User: The target is a TIGR04076 family protein from Candidatus Thorarchaeota: MKGRVKITVIKTFSPEEVFGHEILRDGKPIQACSYEVGEEFIMDHHLNRPKEFCGQAWHDLYNTLMIYYYGGDYDYPEPGVTYQPCSDGIRPVIFKIEKMRE

The starting antibody Fv is: VH: EVQLQQSGPELVKPGASVKISCKTSGYTVEDHITYWVKQSLGKSLEWIGGNLPNLDYKTYKQFFKGKATLTVDKSSSTAYMELRSLTSEDSAVYYCARASIDSRGTLKFWGQGTSVTVSS VL: DIVMTQSQKFMSTSVGDRVSVTCKSSQNVDIYLAWYQQKPGQSPKALIYSADDRFSGVPDHFTGSGSGTDFTLTISNVQSADLAEYFCQQGKNASITFGGGTKLEIK

Modelled complex:
């Protein structure tokens, strides 16, 4: 059964949090991703990326979004809900992905 | 429909505390950030902080750390902001608000505002 | 903090005119820019998000444009009901900030 999918930002990590020290690029510390915890985005019935949602994160989540949209379910950690990081290993963001009850 | 209803005007003395309530309906208060915003007379809007209970997430603008305390009572669907050690500079209208979906911090839903006047 | 500057504090116009309210950010905020209308005695009302997307129910004579650091709210065919103050707001990061506001006066 097709259904909309909600993405929620639940945690961001700075490089210092991940590595115990700063990671420099061109002499400047890499900063945490600028998402705020609690920001919500919906993949609707057109399967389009919301304009303010990062394209790289969309790509990282896309397989799960499609599975959930078309009625699939990992059933882990619970029915209709899963969690995935973005692919940035230096300043990761953790997303909650959940089926919307229609 | 989403609604935020704030408590009424407050006239208080310097040094006192005030607690503003923001009763919500049309959504689950603990699943969304409740934002708080200050607007002094003739001035722009100033973000104070936000509270998202289900993720134990509270954030404050640096200036308001120690001045403002944000809480939520899930059973009454009510968010609160307490302001302590009031001075005349705290006289303002205070709003609670909730962001829209698909935006990063755009505040679509607003309470009606609570006027706080600190008299000396 | 990202500073949002609205260089015009007051603008005077007539019904039927076109007016542009400008907003400049101290840093690149990409498209994460919102516009608000606040009428006297009322809460702010969100008009535009993502720099140029209107919220449902917002009249189509309000048009947002820009990206990066320079943004414009254009009000075409100004109505007497557009008497209000207009604020921009960046959402690039969690520490959201607002512009100083532009009061639109109708002659």

How does it sit?

Advisor: It covers the target's acidic stretch from S34 to I42, plus P50 to E52. Heavy CDR-H1 and CDR-H2 surround target E36 and V37, while CDR-H3 runs alongside target E40 to I42. The light chain grips target K51 and E52. Numbering is sequential along each chain. All structures and binding changes here are computed, not measured.

User: Does D to N at heavy position 102 make it a weaker binder?

Advisor: Yes, far weaker, by prediction. Heavy D102 pairs backbones with target E40, hydrogen-bonds to the target I42 backbone and touches target P50. The mutant has no reliable placement, so contacts cannot explain the loss.

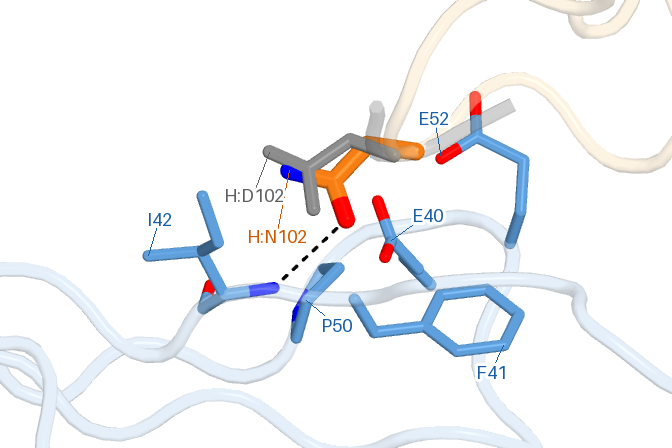
Heavy D to N at 102 near target E40, I42 and P50, with the old side chain gray, the new orange and target residues blue. Here and below, any dashes link polar atoms that lie close in one sampled model; only those that persist from model to model count as bonds in the text.

User: How does I to L at heavy position 33 compare with the start?

Advisor: It is predicted to bind more tightly and becomes the current lead. Both side chains rest against target E36. Heavy R98 gains a salt bridge to target E40, while heavy H32 and Y35 lose hydrogen bonds, so leucine's shape may act through its neighbours.

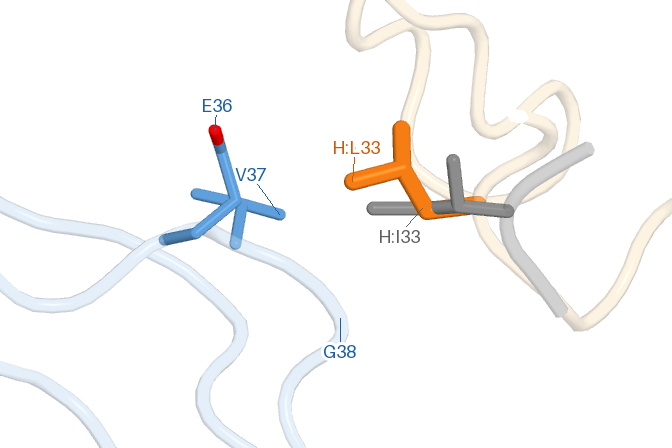
Heavy I to L at 33 beside target E36 and V37.

User: How would binding shift with heavy D to N at 102 plus G to K at 105?

Advisor: It is expected to strengthen, and both replacements join the current lead. Heavy N102 keeps aspartate's contacts. Where glycine only grazes target E39, heavy K105 forms a salt bridge and also reaches target S34 and E36. Added positive charge plausibly suits this acidic patch, though neither replacement is tested alone on this background.

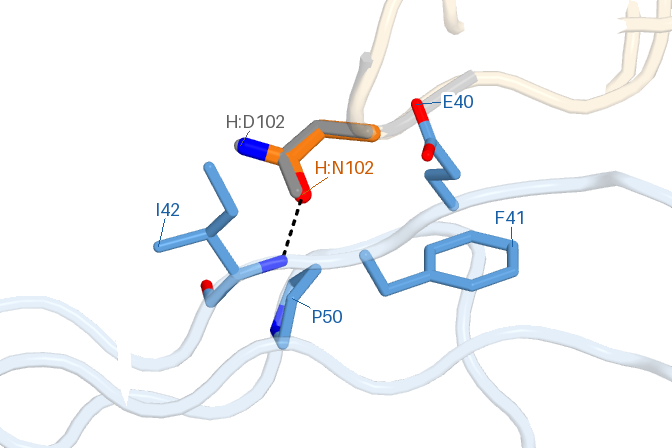
Heavy D to N at 102 beside target E40, I42 and P50.

User: Tighter or looser after heavy S to K at 103 and K to L at 105?

Advisor: Much looser in the prediction, with no dependable arrangement. Leucine cannot keep the salt bridge to target E39, and lysine may crowd the spot where heavy S103 skims target F41 and E52. Either could be responsible.

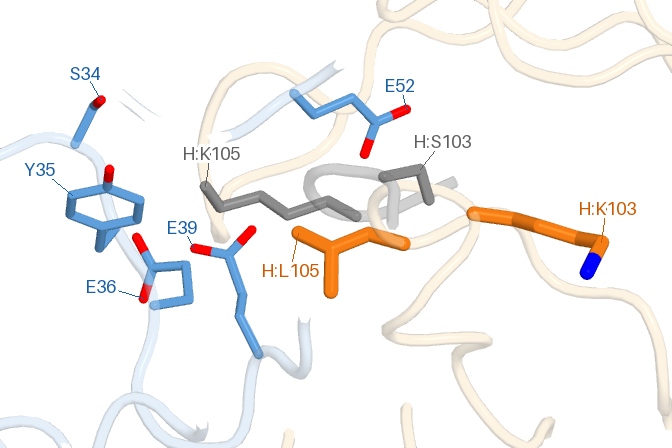
Heavy S to K at 103 and K to L at 105 near target S34, E39 and E52.

User: Is binding lost with heavy Y to W at 57 and N to I at 102?

Advisor: Yes, predicted binding drops sharply, and the docking becomes uncertain. Tryptophan lacks the hydroxyl with which heavy Y57 can bond to target E36, and isoleucine has no polar group for the target I42 backbone. Their effects cannot be separated.

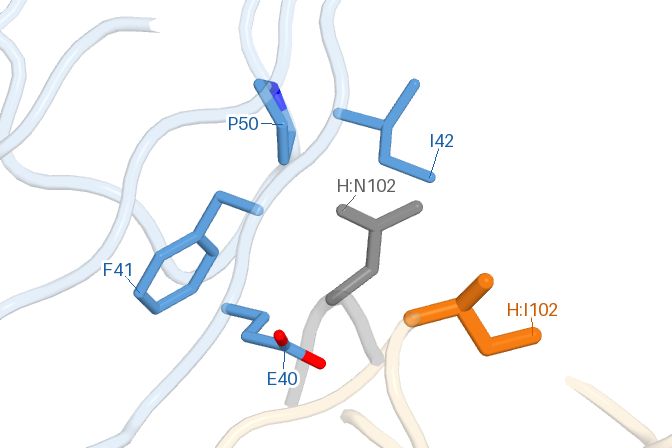
Heavy N to I at 102, overlaid on the earlier pose near target E40, I42 and P50.

User: Does I to V at heavy position 101 weaken it?

Advisor: No, the mutant is predicted to be about equivalent, so the current lead stays. Valine covers target E40 and I42 as isoleucine does, suggesting the extra carbon matters little.

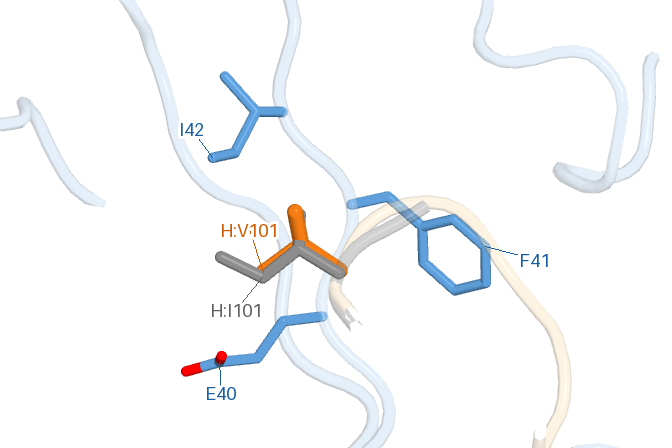
Heavy I to V at 101 beside target E40 and I42.

User: Describe how R to I at heavy position 104 compares with the current lead.

Advisor: Modelled binding is far weaker, with no trustworthy fit. Heavy R104 hydrogen-bonds to target S34, Y35 and E52 and lies against target E39. A short, nonpolar side chain probably cannot span those segments.

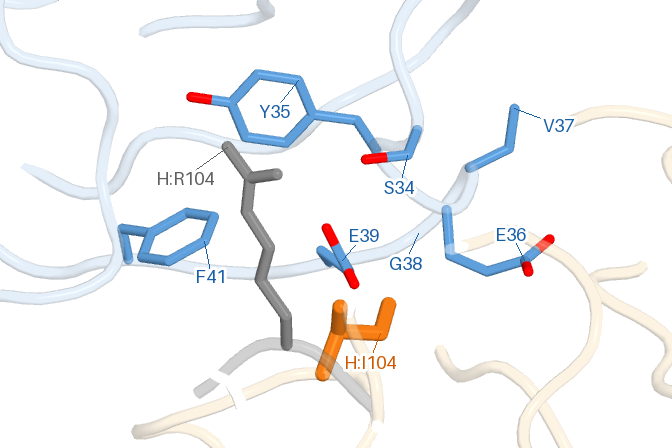
Heavy R to I at 104, overlaid on the earlier pose near target S34, Y35 and E39.

User: How would heavy Y to K at 57 with I to E at 101 shift binding?

Advisor: It is expected to weaken greatly. Heavy K57 still touches target V37 but loses target E36. Heavy E101 brings negative charge beside target E40, which loses its bonds to heavy R98 and N102. Both repulsion and the missing tyrosine may contribute.

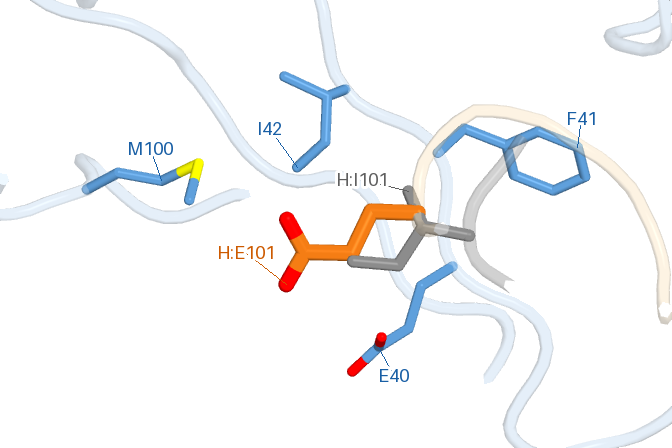
Heavy I to E at 101 beside target E40 and I42.

User: Tighter or looser after A to L at heavy position 99?

Advisor: Neither, really, by prediction, so alanine stays. Leucine reaches target E39, which alanine does not, but nonpolar contact with a glutamate apparently adds little.

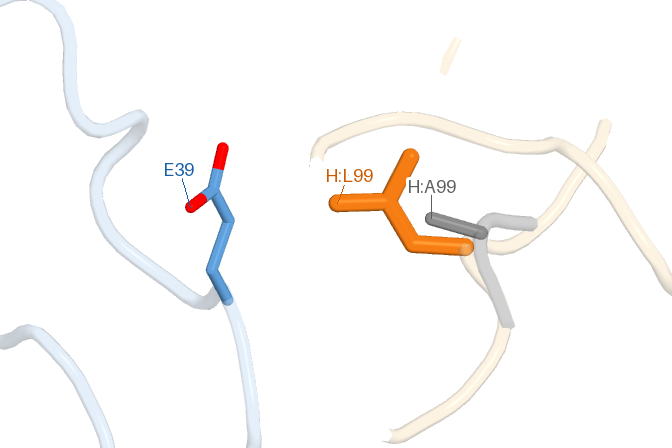
Heavy A to L at 99 beside target E39.

User: Is binding lost with K to R at heavy position 105?

Advisor: No, a gain is predicted, making this mutant the current lead. The salt bridge moves from target E39 to E36, and arginine bonds to the target Y35 backbone as well as that of S34. Its broad guanidinium group probably serves more oxygens at once than lysine's amine.

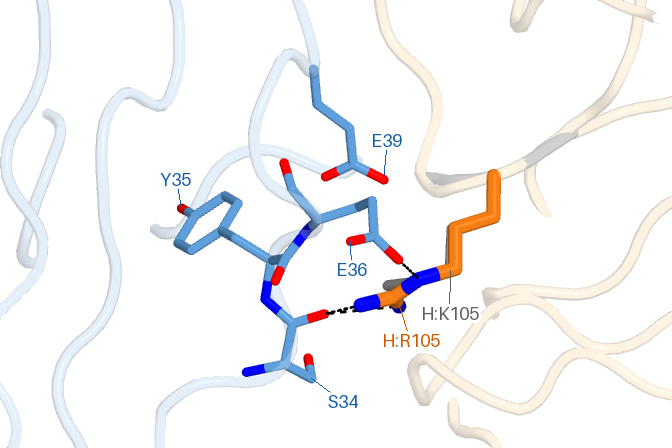
Heavy K to R at 105 among target S34, Y35, E36 and E39.

User: Does A to N at light position 94 make it weaker?

Advisor: No, predicted binding is about equal, and the replacement is not kept. Alanine grazes target E36, and asparagine merely brushes target S34 to E36, forming no hydrogen bond.

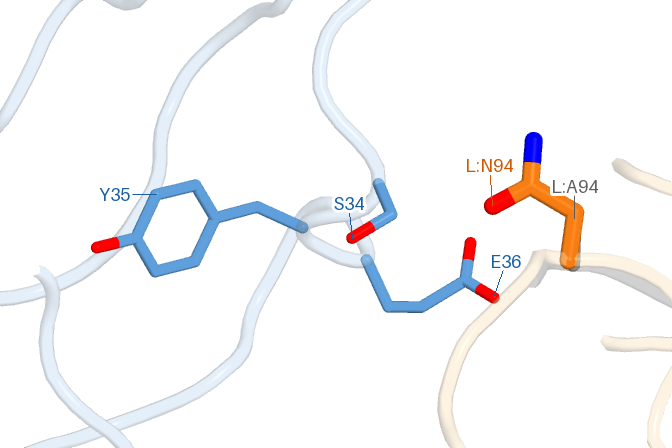
Light A to N at 94 near target S34, Y35 and E36.

User: How does Y to L at light position 32 compare with the current lead?

Advisor: It is predicted to bind more weakly. The tyrosine ring lies against target E52, which leucine hardly reaches. Heavy R104 gains contacts, apparently without compensating.

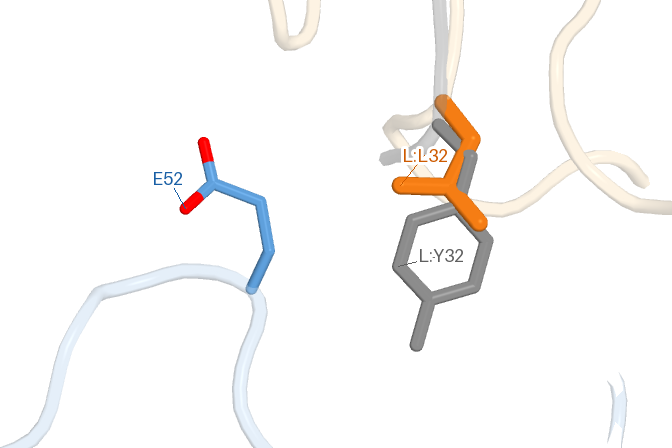
Light Y to L at 32 beside target E52.

User: How would R to I at heavy position 104 shift binding, now that heavy 105 is arginine?

Advisor: It would likely weaken severely, again leaving no credible docking. The neighbouring arginine seems unable to replace heavy R104's link between target S34 and E52.

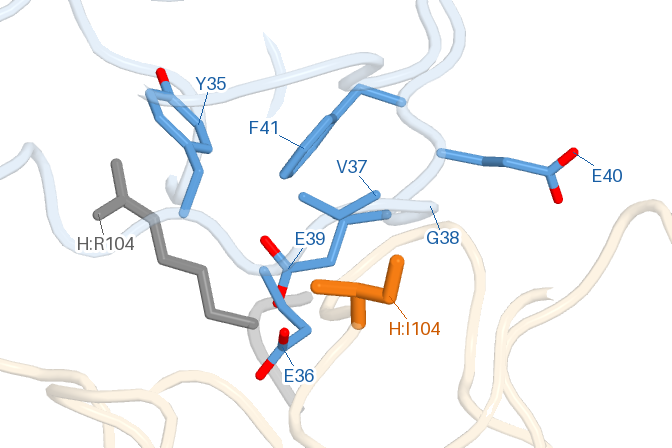
Heavy R to I at 104, overlaid on the earlier pose near target Y35, E39 and F41.

User: Tighter or looser after S to M at heavy position 100?

Advisor: Far looser, as modelled. Neither residue makes lasting target contact, but heavy R104 and R105 lose backbone hydrogen bonds to target E52, Y35 and E39. Methionine's bulk may distort the loop.

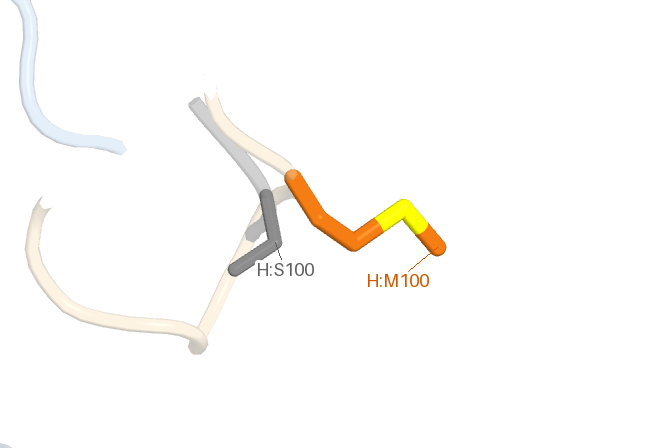
Heavy S to M at 100, with no target residue close enough to draw.

User: Is binding lost with R to N at heavy position 105?

Advisor: Yes, predicted binding falls steeply. Asparagine hydrogen-bonds only to target E39, giving up the target E36 salt bridge and the bonds to the target S34 and Y35 backbones. Length and charge both seem to matter.

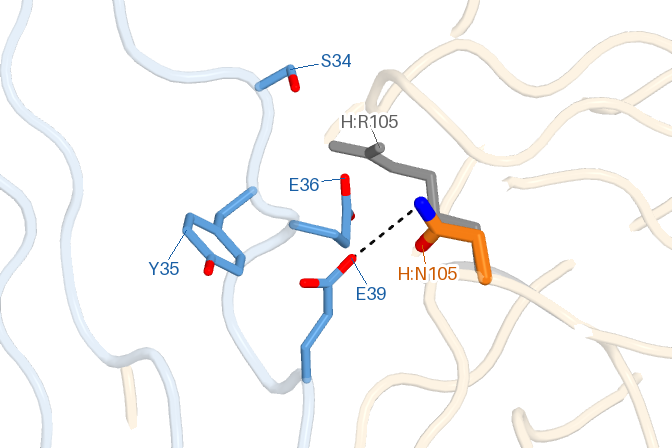
Heavy R to N at 105 near target S34, E36 and E39.

User: Which design is best overall?

Advisor: The one with heavy I to L at 33, D to N at 102 and G to R at 105. It has a confidently modelled interface and is predicted to bind far better than the start.

Its sequence is: VH: EVQLQQSGPELVKPGASVKISCKTSGYTVEDHLTYWVKQSLGKSLEWIGGNLPNLDYKTYKQFFKGKATLTVDKSSSTAYMELRSLTSEDSAVYYCARASINSRRTLKFWGQGTSVTVSS VL: DIVMTQSQKFMSTSVGDRVSVTCKSSQNVDIYLAWYQQKPGQSPKALIYSADDRFSGVPDHFTGSGSGTDFTLTISNVQSADLAEYFCQQGKNASITFGGGTKLEIK

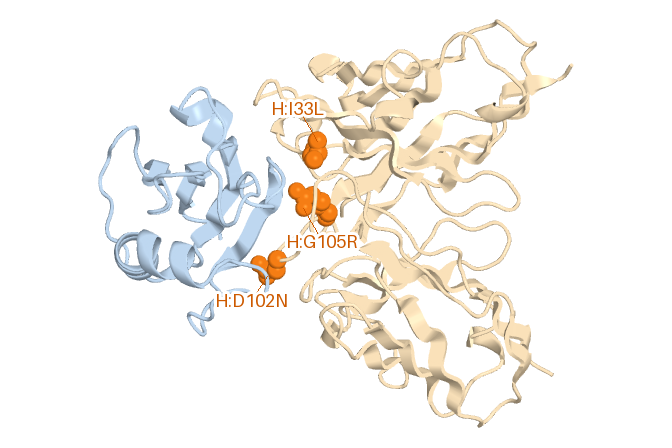
The final complex, target pale blue and binder pale orange, with side chains that differ from the start as orange spheres.

User: What does this target want from a binder?

Advisor: The predictions favor long, positive side chains against target S34 to E39, above all arginines at heavy 104 and 105. They also prefer leucine at heavy 33, a small residue at heavy 100, isoleucine or valine at heavy 101, and tyrosine at light 32.

Heavy N102 follows target E40 to I42, though asparagine fares well there only alongside the other kept replacements. Heavy Y57 holds target E36 and V37, and light D52 and D53 pair with target K51, but none is tested alone.

The predictions argue against short or nonpolar residues at heavy 104 and 105, bulk at heavy 100 and, less certainly, negative charge beside target E40.